# Shaping a nanobody against a glycoside hydrolase family 65 protein

The target is a bacterial protein containing a glycoside hydrolase family 65 C-terminal domain, and the sequence used here may be just one domain of it. The site of interest is a stretch of beta strands with a neighboring loop.

Target sequence: MAPHVGRGGWTWYTGSAGWMYRFVVESLLGLRLEGNRLRIEPCLPADWKAFTVHYRFRETVYHIVVQLIPPASSDQRLSVDGHDEAGMAVQLVDDRLEHWVKVRVQAVSP

Starting nanobody sequence: QVQLVESGGGLVQPGRSLRLSCAASGYTDPDDVSAWYRQAPGKQRELVASIDFLDNPLYADSVKGRFTISRDNGKNTVYLQMNSLKPEDTAVYYCNVDFGKYWGQGTQVTVSS

Predicted complex (target, then binder):
Amino acid sequence: MAPHVGRGGWTWYTGSAGWMYRFVVESLLGLRLEGNRLRIEPCLPADWKAFTVHYRFRETVYHIVVQLIPPASSDQRLSVDGHDEAGMAVQLVDDRLEHWVKVRVQAVSP
Amino acid sequence: QVQLVESGGGLVQPGRSLRLSCAASGYTDPDDVSAWYRQAPGKQRELVASIDFLDNPLYADSVKGRFTISRDNGKNTVYLQMNSLKPEDTAVYYCNVDFGKYWGQGTQVTVSS
């Protein structure tokens, strides 16, 4: 487990290890791996504001920064390395590089 | 037009320090992630350090404890303080903002006795 938790805010590190770690990532943060496609659909209230996950896929790291926007907002989007994707999912590749994922996603209503 | 102005590179002896700066103009996003990358001749570009909008830093293992990334929100500027420099730190250093979308032209850092 290489990366570290920074100061301030929420930071999570993932890997191929441990079903417990995967349960937290999938259930709490809404990161669900289907094949090599990672869906990002958190069920969190707006009070969280934002969180970061350093997701390791084999030899490749995806730095995923999620901003929670108001439930009524229609401005959901996901981009990878500055390029917008059509949906709220990332196609993972193992190119041994590091990638940045910017996510704006609706918070759940209280 | 987004513009990134990198400065602070140069030639220094091993064990010395340098401070790199990256000033961004034409771009302001409070949700930004900024980073420093480097590329040595014949090698792939690698992440050196990053800082997210919550001020959480991330460092490559090879620079932990020697390099510090920081940000001045009032000046829209990101810094890389590089202490205890080694010959293997020799590279072109690039700053990057907006989750990898915008890149600077790079500043050369050469560490040689």
């Amino acid at each position: 487990m290489a990366p570290h938790v920074g100061r301030g805010g929420w930071t999570w590190y993932t890997g191929s290890a441990g079903w417990m770690y995967r349960f937290v990532v999938e259930s709490l943060l809404g990161l669900r791996l289907e094949g090599n496609r990672l869906r990002i659909e958190p069920c969190l209230p707006a009070d969280w504001k934002a969180f970061t996950v350093h997701y390791r896929f084999r030899e490749t790291v995806y730095h995923i920064v999620v901003q929670l926007i108001p439930p009524a907002s229609s401005d959901q989007r996901l981009s990878v390395d500055g390029h917008d994707e059509a949906g709220m999912a990332v196609q993972l590749v193992d190119d041994r590089l590091e990638h940045w994922v910017k996510v704006r996603v609706q918070a759940v209503s209280p | 037009q987004v513009q990134l102005v990198e400065s602070g590179g140069g030639l220094v002896q091993p064990g010395r320090s340098l401070r790199l700066s990256c000033a961004a103009s034409g771009y302001t996003d409070p949700d930004d992630v900024s980073a420093w990358y480097r590329q040595a001749p014949g090698k792939q570009r690698e992440l050196v350090a990053s800082i997210d909008f919550l001020d959480n830093p991330l460092y490559a293992d090879s620079v932990k404890g020697r390099f510090t990334i920081s940000r001045d929100n009032g000046k829209n500027t990101v810094y890389l303080q590089m202490n205890s420099l080694k010959p293997e730190d020799t590279a072109v250093y690039y700053c990057n903002v907006d989750f990898g979308k915008y890149w600077g032209q790079g500043t050369q850092v050469t560490v040689s006795s």

All structures and outcomes here are computed predictions, not measurements, and real binding may differ. Numbering runs sequentially along each chain. Each round makes replacements in the running best, initially the starting nanobody, which cannot be placed on the target with confidence.

## Round 1: Leu54Asn + Leu58Glu

What happens when two leucines in CDR2, the second binding loop, turn polar? The variant is predicted to bind worse, and both leucines stay. Neither design has a reliable placement, so contacts cannot explain the difference.

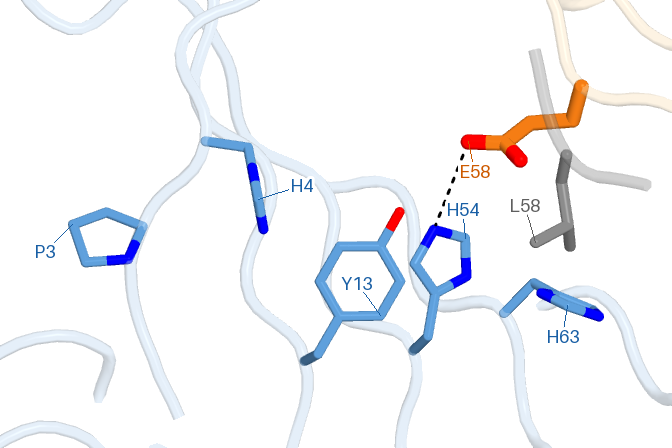
Leu58Glu near target His4, Tyr13, His54 and His63, with the old side chain gray, the new one orange and target residues blue. In every panel, a dashed line is a polar contact in that particular model; the text counts only contacts that most of the models share.

## Round 2: Asp55Glu

Does lengthening an acidic CDR2 side chain matter? Predicted binding is about the same. Glutamate keeps the charge and adds one methylene group, and the nanobody's position remains uncertain. Asp55 stays.

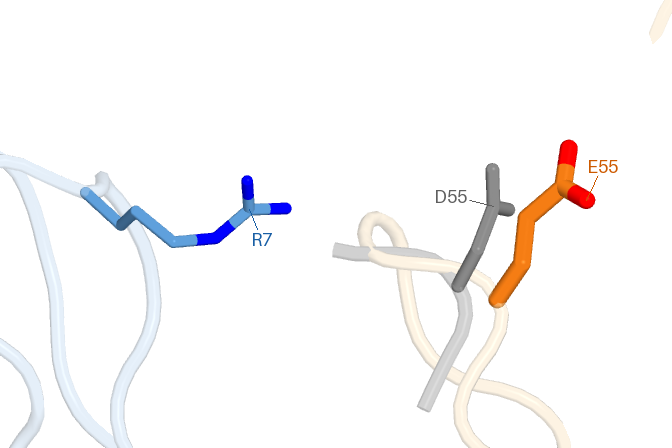
Asp55Glu beside target Arg7.

## Round 3: Gly100Ala

What does an added methyl group do in CDR3? The nanobody is predicted to bind far more tightly, and this design becomes the running best. It now takes a defined position, with binder Ala100 just grazing target Asp81 and Trp100. So light a contact seems too little to explain the gain. Alanine allows fewer backbone conformations than glycine, so it may steady the loop in a shape that fits.

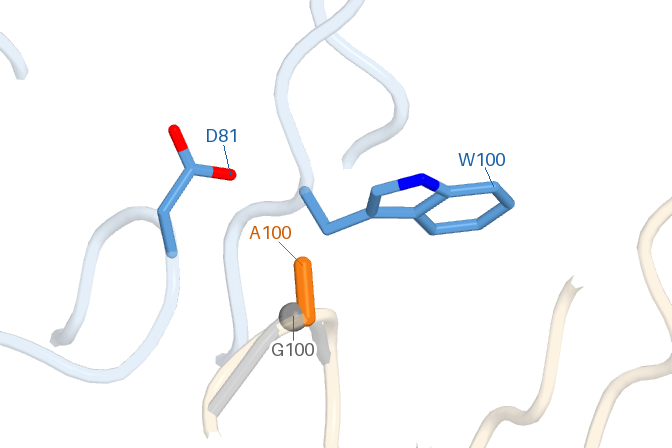
Gly100Ala with target Asp81 and Trp100.

## Round 4: Asp52Asn

How does removing a negative charge from CDR2 play out? Predicted binding hardly changes, so Asp52 remains. Either side chain only brushes target Thr52, suggesting that charge matters little here. Elsewhere, binder Gln44 gains a hydrogen bond to the backbone of target Asp95, with no evident benefit.

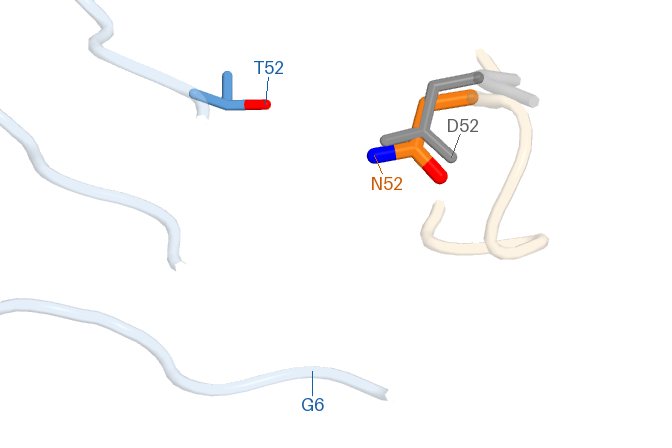
Asp52Asn near target Gly6 and Thr52.

## Round 5: Phe53Trp

What about a larger aromatic ring in CDR2? The variant is predicted to bind about as well, and Phe53 is kept. Both rings rest against target Ala50 and Val65, so this nonpolar patch seems to accept either. Binder Leu47 picks up contact with target His63, while binder Phe99 loses touch with target Val101.

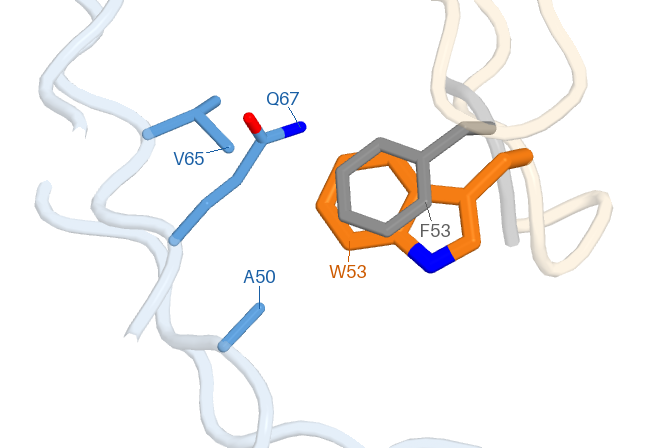
Phe53Trp with target Ala50, Val65 and Gln67.

## Round 6: Val33Phe

How does CDR1 respond when a valine becomes phenylalanine? This design is predicted to bind far worse and is dropped. Binder Val33 lies against target Trp100, whereas with phenylalanine the whole nanobody loses its reliable placement. The ring is probably too bulky for the space beside the tryptophan.

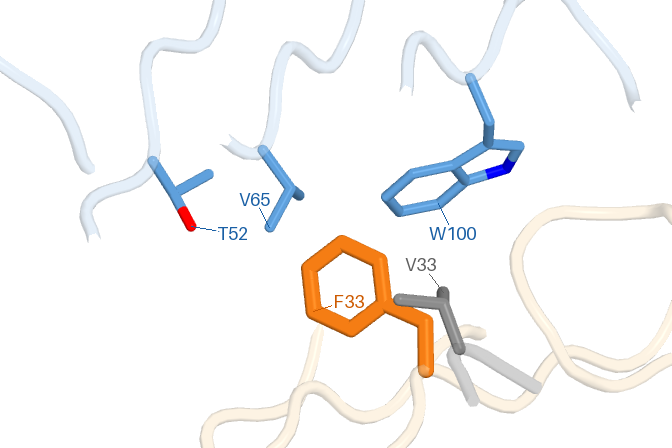
Val33Phe with target Thr52, Val65 and Trp100.

## Round 7: Asp31Ile

What follows from trading a CDR1 acid for a hydrophobic side chain? Predicted binding is far tighter, and Ile31 joins Ala100 in the running best. Aspartate touches target Gln67 and hydrogen-bonds to it, while isoleucine keeps only the packing. Elsewhere, binder Phe99 gains a backbone-to-backbone hydrogen bond with target Gly82, and binder Gln44 leaves target Leu97. Isoleucine may spare the cost of partly burying a charge and let CDR3 settle against the target's loop.

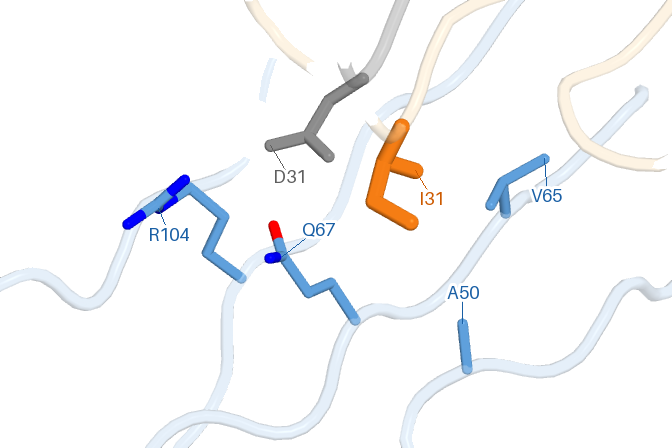
Asp31Ile among target Ala50, Val65, Gln67 and Arg104.

## Round 8: Ser50Thr

Does an extra methyl group on a CDR2 serine make a difference? The variant is predicted to bind far more weakly, so Ser50 stays. Both residues sit against target Trp100, and the contacts alone do not explain the loss. The fit may be too close for a branched side chain.

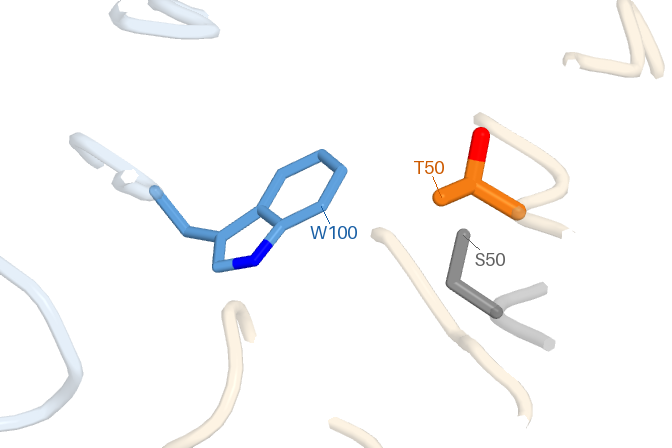
Ser50Thr beside target Trp100.

## Round 9: Tyr27Met

What if a CDR1 tyrosine becomes a flexible methionine? The result is predicted to bind far worse, and Tyr27 is retained. Neither residue makes lasting contact with the target, yet the backbone bond between binder Phe99 and target Gly82 disappears. The effect looks indirect, with the tyrosine perhaps supporting the shape of the binding loops.

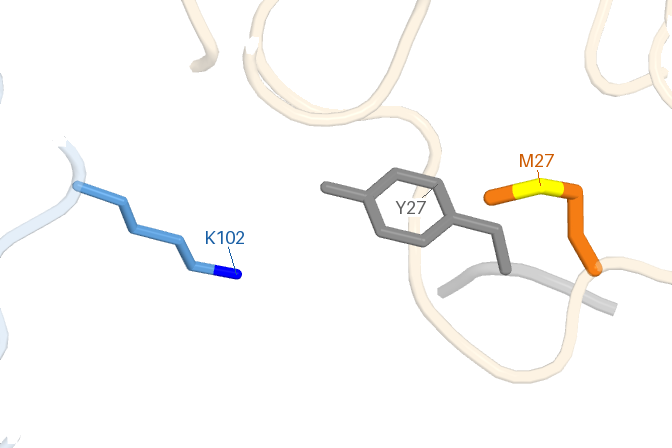
Tyr27Met with target Lys102.

## Round 10: Phe53Ile

How does a branched aliphatic side chain compare with the CDR2 ring? With isoleucine, the nanobody is predicted to bind far more weakly, and the running best stands. Ile53 still meets target Ala50 and Val65 and also reaches Gln67, but binder Asp29 loses its salt bridge to target Lys102. Since tryptophan is tolerated here, a broad, flat ring may be what seats the nanobody.

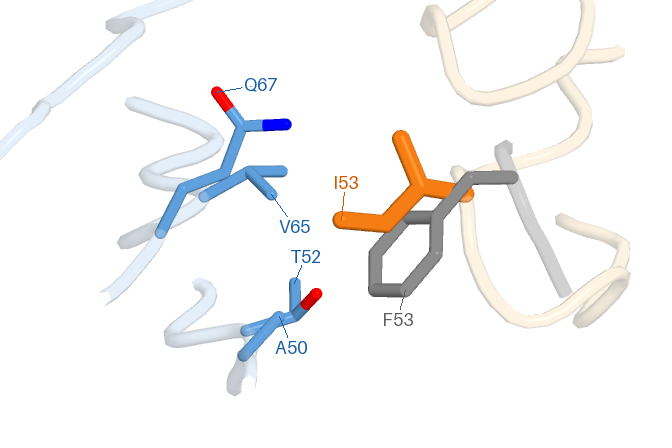
Phe53Ile with target Ala50, Thr52, Val65 and Gln67.

## Round 11: Phe53Val

What does valine do at the same position? It too is predicted to bind far worse, leaving Phe53 in place. Valine touches target Val65 but no longer Ala50. Binder Leu54 finds target Gly9, while binder Asp29 loses its salt bridge to target Lys102 and binder Phe99 its backbone bond to target Gly82. Being hydrophobic is apparently not enough at position 53.

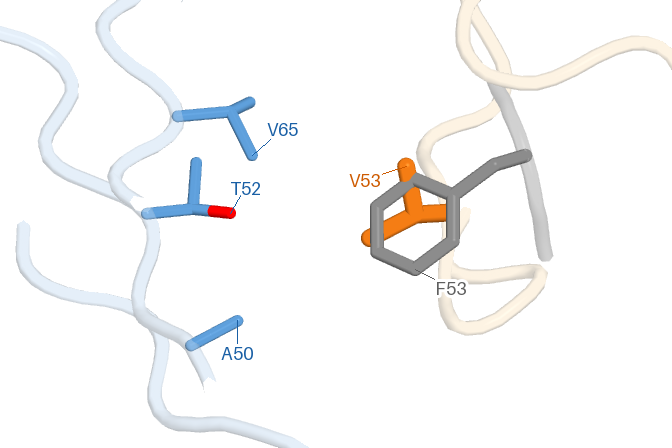
Phe53Val with target Ala50, Thr52 and Val65.

## Round 12: Asn56Ser + Phe99Leu

What comes of pairing a serine in CDR2 with a leucine in CDR3? Predicted binding is far weaker, and neither is kept. Binder residue 56 has no persistent target contact in either form. Binder Phe99 nestles against target Val65, Trp100, Val101 and Lys102, whereas leucine gives up Val101 and the backbone bond to Gly82. Binder Ile31 gains contact with target Ala50. Losing the ring is a plausible cause, but the two replacements cannot be separated.

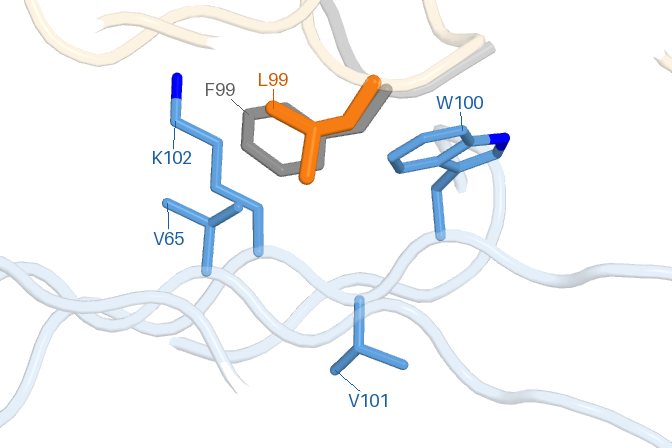
Phe99Leu among target Val65, Trp100, Val101 and Lys102.

## Round 13: Asn56Gln + Ala100Gly

How does a longer CDR2 amide combine with a return to glycine in CDR3? The combination is predicted to bind worse and is set aside. Unlike asparagine, Gln56 reaches target His4, touching it and forming a hydrogen bond. Binder Gly100 skims target Asp81 and Gly82, where alanine skims Asp81 and Trp100. A looser CDR3 may outweigh whatever the new bond offers.

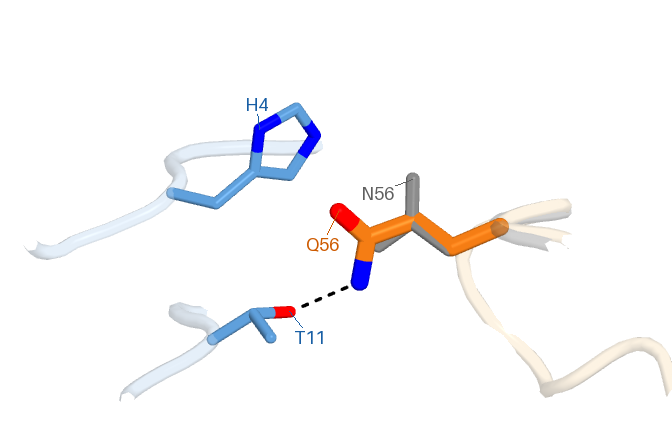
Asn56Gln near target His4 and Thr11, with the old binder laid onto the new pose.

## Round 14: Asn56Gly

What if CDR2 position 56 has no side chain at all? The nanobody is predicted to bind more weakly, so Asn56 stays. Neither residue holds a contact with the target, although binder Leu54 now leans on target Ala50 and Phe51. That shift suggests position 56 influences the shape of CDR2, which glycine could loosen.

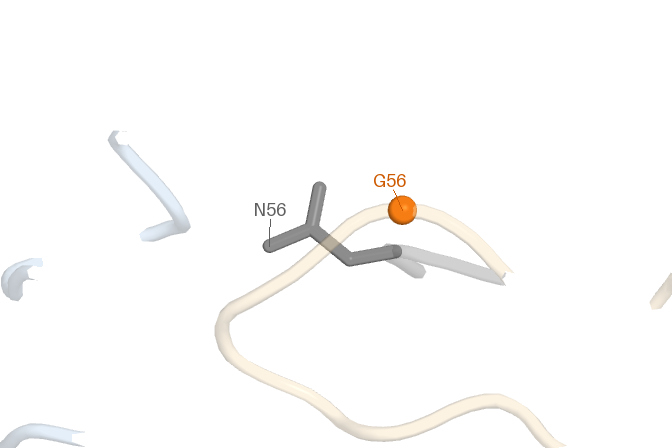
Asn56Gly, with the old binder laid onto the new pose and no target residue close enough to draw.

## Round 15: Ala100Gly

What does the CDR3 glycine do by itself? It weakens predicted binding, and Ala100 stays. Glycine keeps a faint contact with target Asp81 but loses alanine's light touch on target Trp100. This agrees with round 3, and it means the loss in round 13 need not come from Gln56.

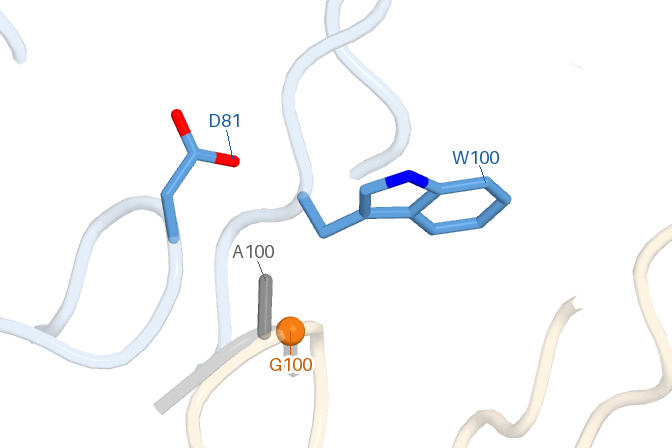
Ala100Gly with target Asp81 and Trp100.

## Round 16: Asp29Trp

How does a large aromatic fare in place of a CDR1 acid? The variant is predicted to bind far worse and is discarded. Binder Asp29 forms a salt bridge with target Lys102, and with tryptophan the complex no longer has a dependable arrangement. Lost charge pairing, added bulk or both could be responsible.

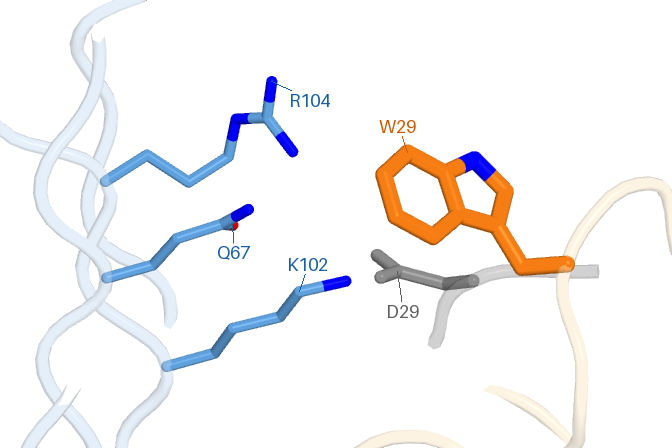
Asp29Trp near target Gln67, Lys102 and Arg104, with the variant laid onto the earlier design's pose.

## Round 17: Val33Ile + Lys101Arg

What do conservative replacements in CDR1 and CDR3 do together? This design is predicted to bind better and becomes the running best. Binder Ile33 lies against target Trp100, as valine does. Binder Arg101 keeps lysine's contact with target Gly82, adding a hydrogen bond to its backbone and a salt bridge with target Asp84. Arginine's broad guanidinium group suits an acidic loop with available backbone oxygens, though neither replacement is tested alone, so the credit belongs to the pair.

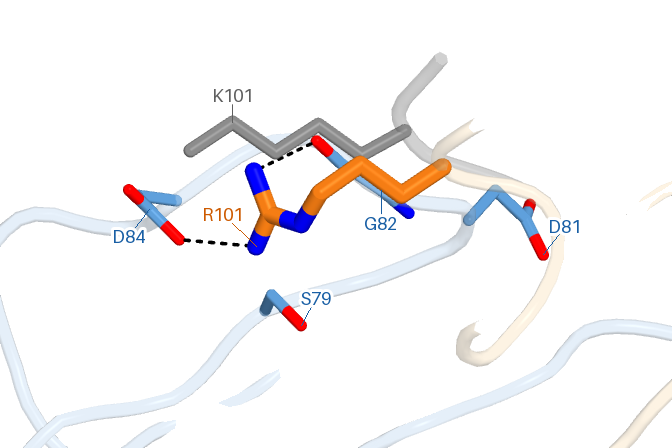
Lys101Arg with target Ser79, Asp81, Gly82 and Asp84.

## Round 18: Ala100Gln

What happens when the CDR3 alanine becomes a longer, polar residue? The nanobody is predicted to bind far more weakly, and alanine is kept. In the running best, binder Ala100 rests on target Asp81. Glutamine keeps that contact, hydrogen-bonds to Asp81 and presses on target Trp100, so the contacts do not explain the loss. Confining a flexible amide and stripping away its water may cost more than the new interactions return.

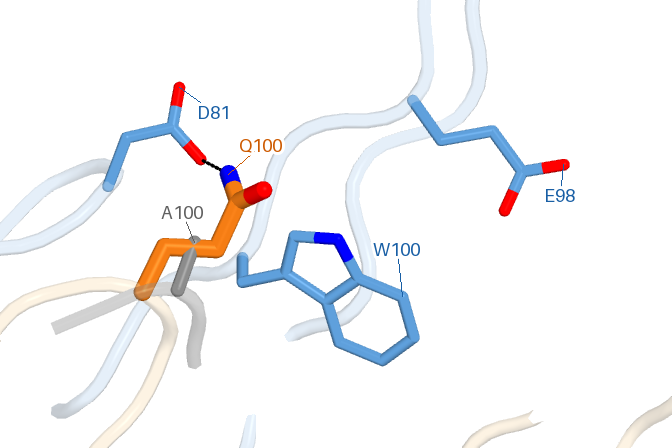
Ala100Gln with target Asp81, Glu98 and Trp100.

## The final design: Asp31Ile + Val33Ile + Gly100Ala + Lys101Arg

The best design overall comes from round 17, and it is predicted to bind far more tightly than the starting nanobody.

Final nanobody sequence: QVQLVESGGGLVQPGRSLRLSCAASGYTDPIDISAWYRQAPGKQRELVASIDFLDNPLYADSVKGRFTISRDNGKNTVYLQMNSLKPEDTAVYYCNVDFARYWGQGTQVTVSS

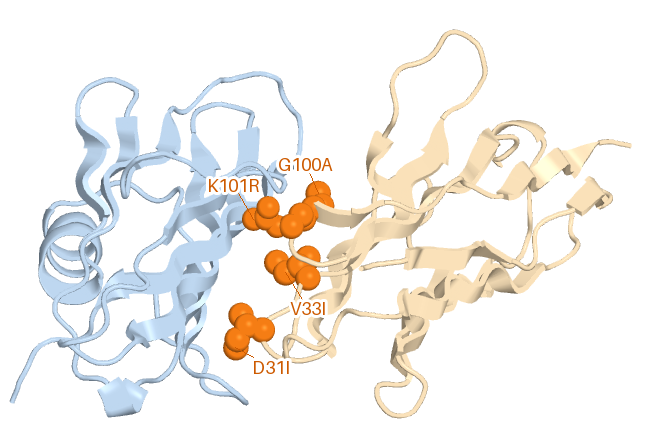
The final complex, with the target pale blue, the binder pale orange and the side chains that differ from the start as orange spheres.

## What this target wants from a binder

The predictions favor a close fit around target Trp100. Binder Ile33, Ser50, Phe99 and framework Leu47 lie against it, and framework Tyr37 hydrogen-bonds to it, although neither framework position is varied here. Size appears critical, with valine or isoleucine suiting position 33 and serine suiting position 50. On target Val65, an aromatic ring at binder position 53 is preferred. Binder Phe99 spans both target residues while its backbone bonds to target Gly82.

Complementary charges flank this center. Binder Asp29 pairs with target Lys102 and Arg104, binder Asp98 with target Lys102, and binder Arg101 with target Asp84. The predictions also favor alanine at binder position 100, isoleucine over aspartate at 31, and keeping Tyr27 and Asn56, which may act through loop shape.

The modelled results argue against phenylalanine at binder position 33, branching at 50, aliphatic side chains at 53, tryptophan in place of the acid at 29, glycine at 56, and either glycine or glutamine at 100. An added hydrogen bond is no guarantee of tighter predicted binding, and fitting the available space seems to matter more.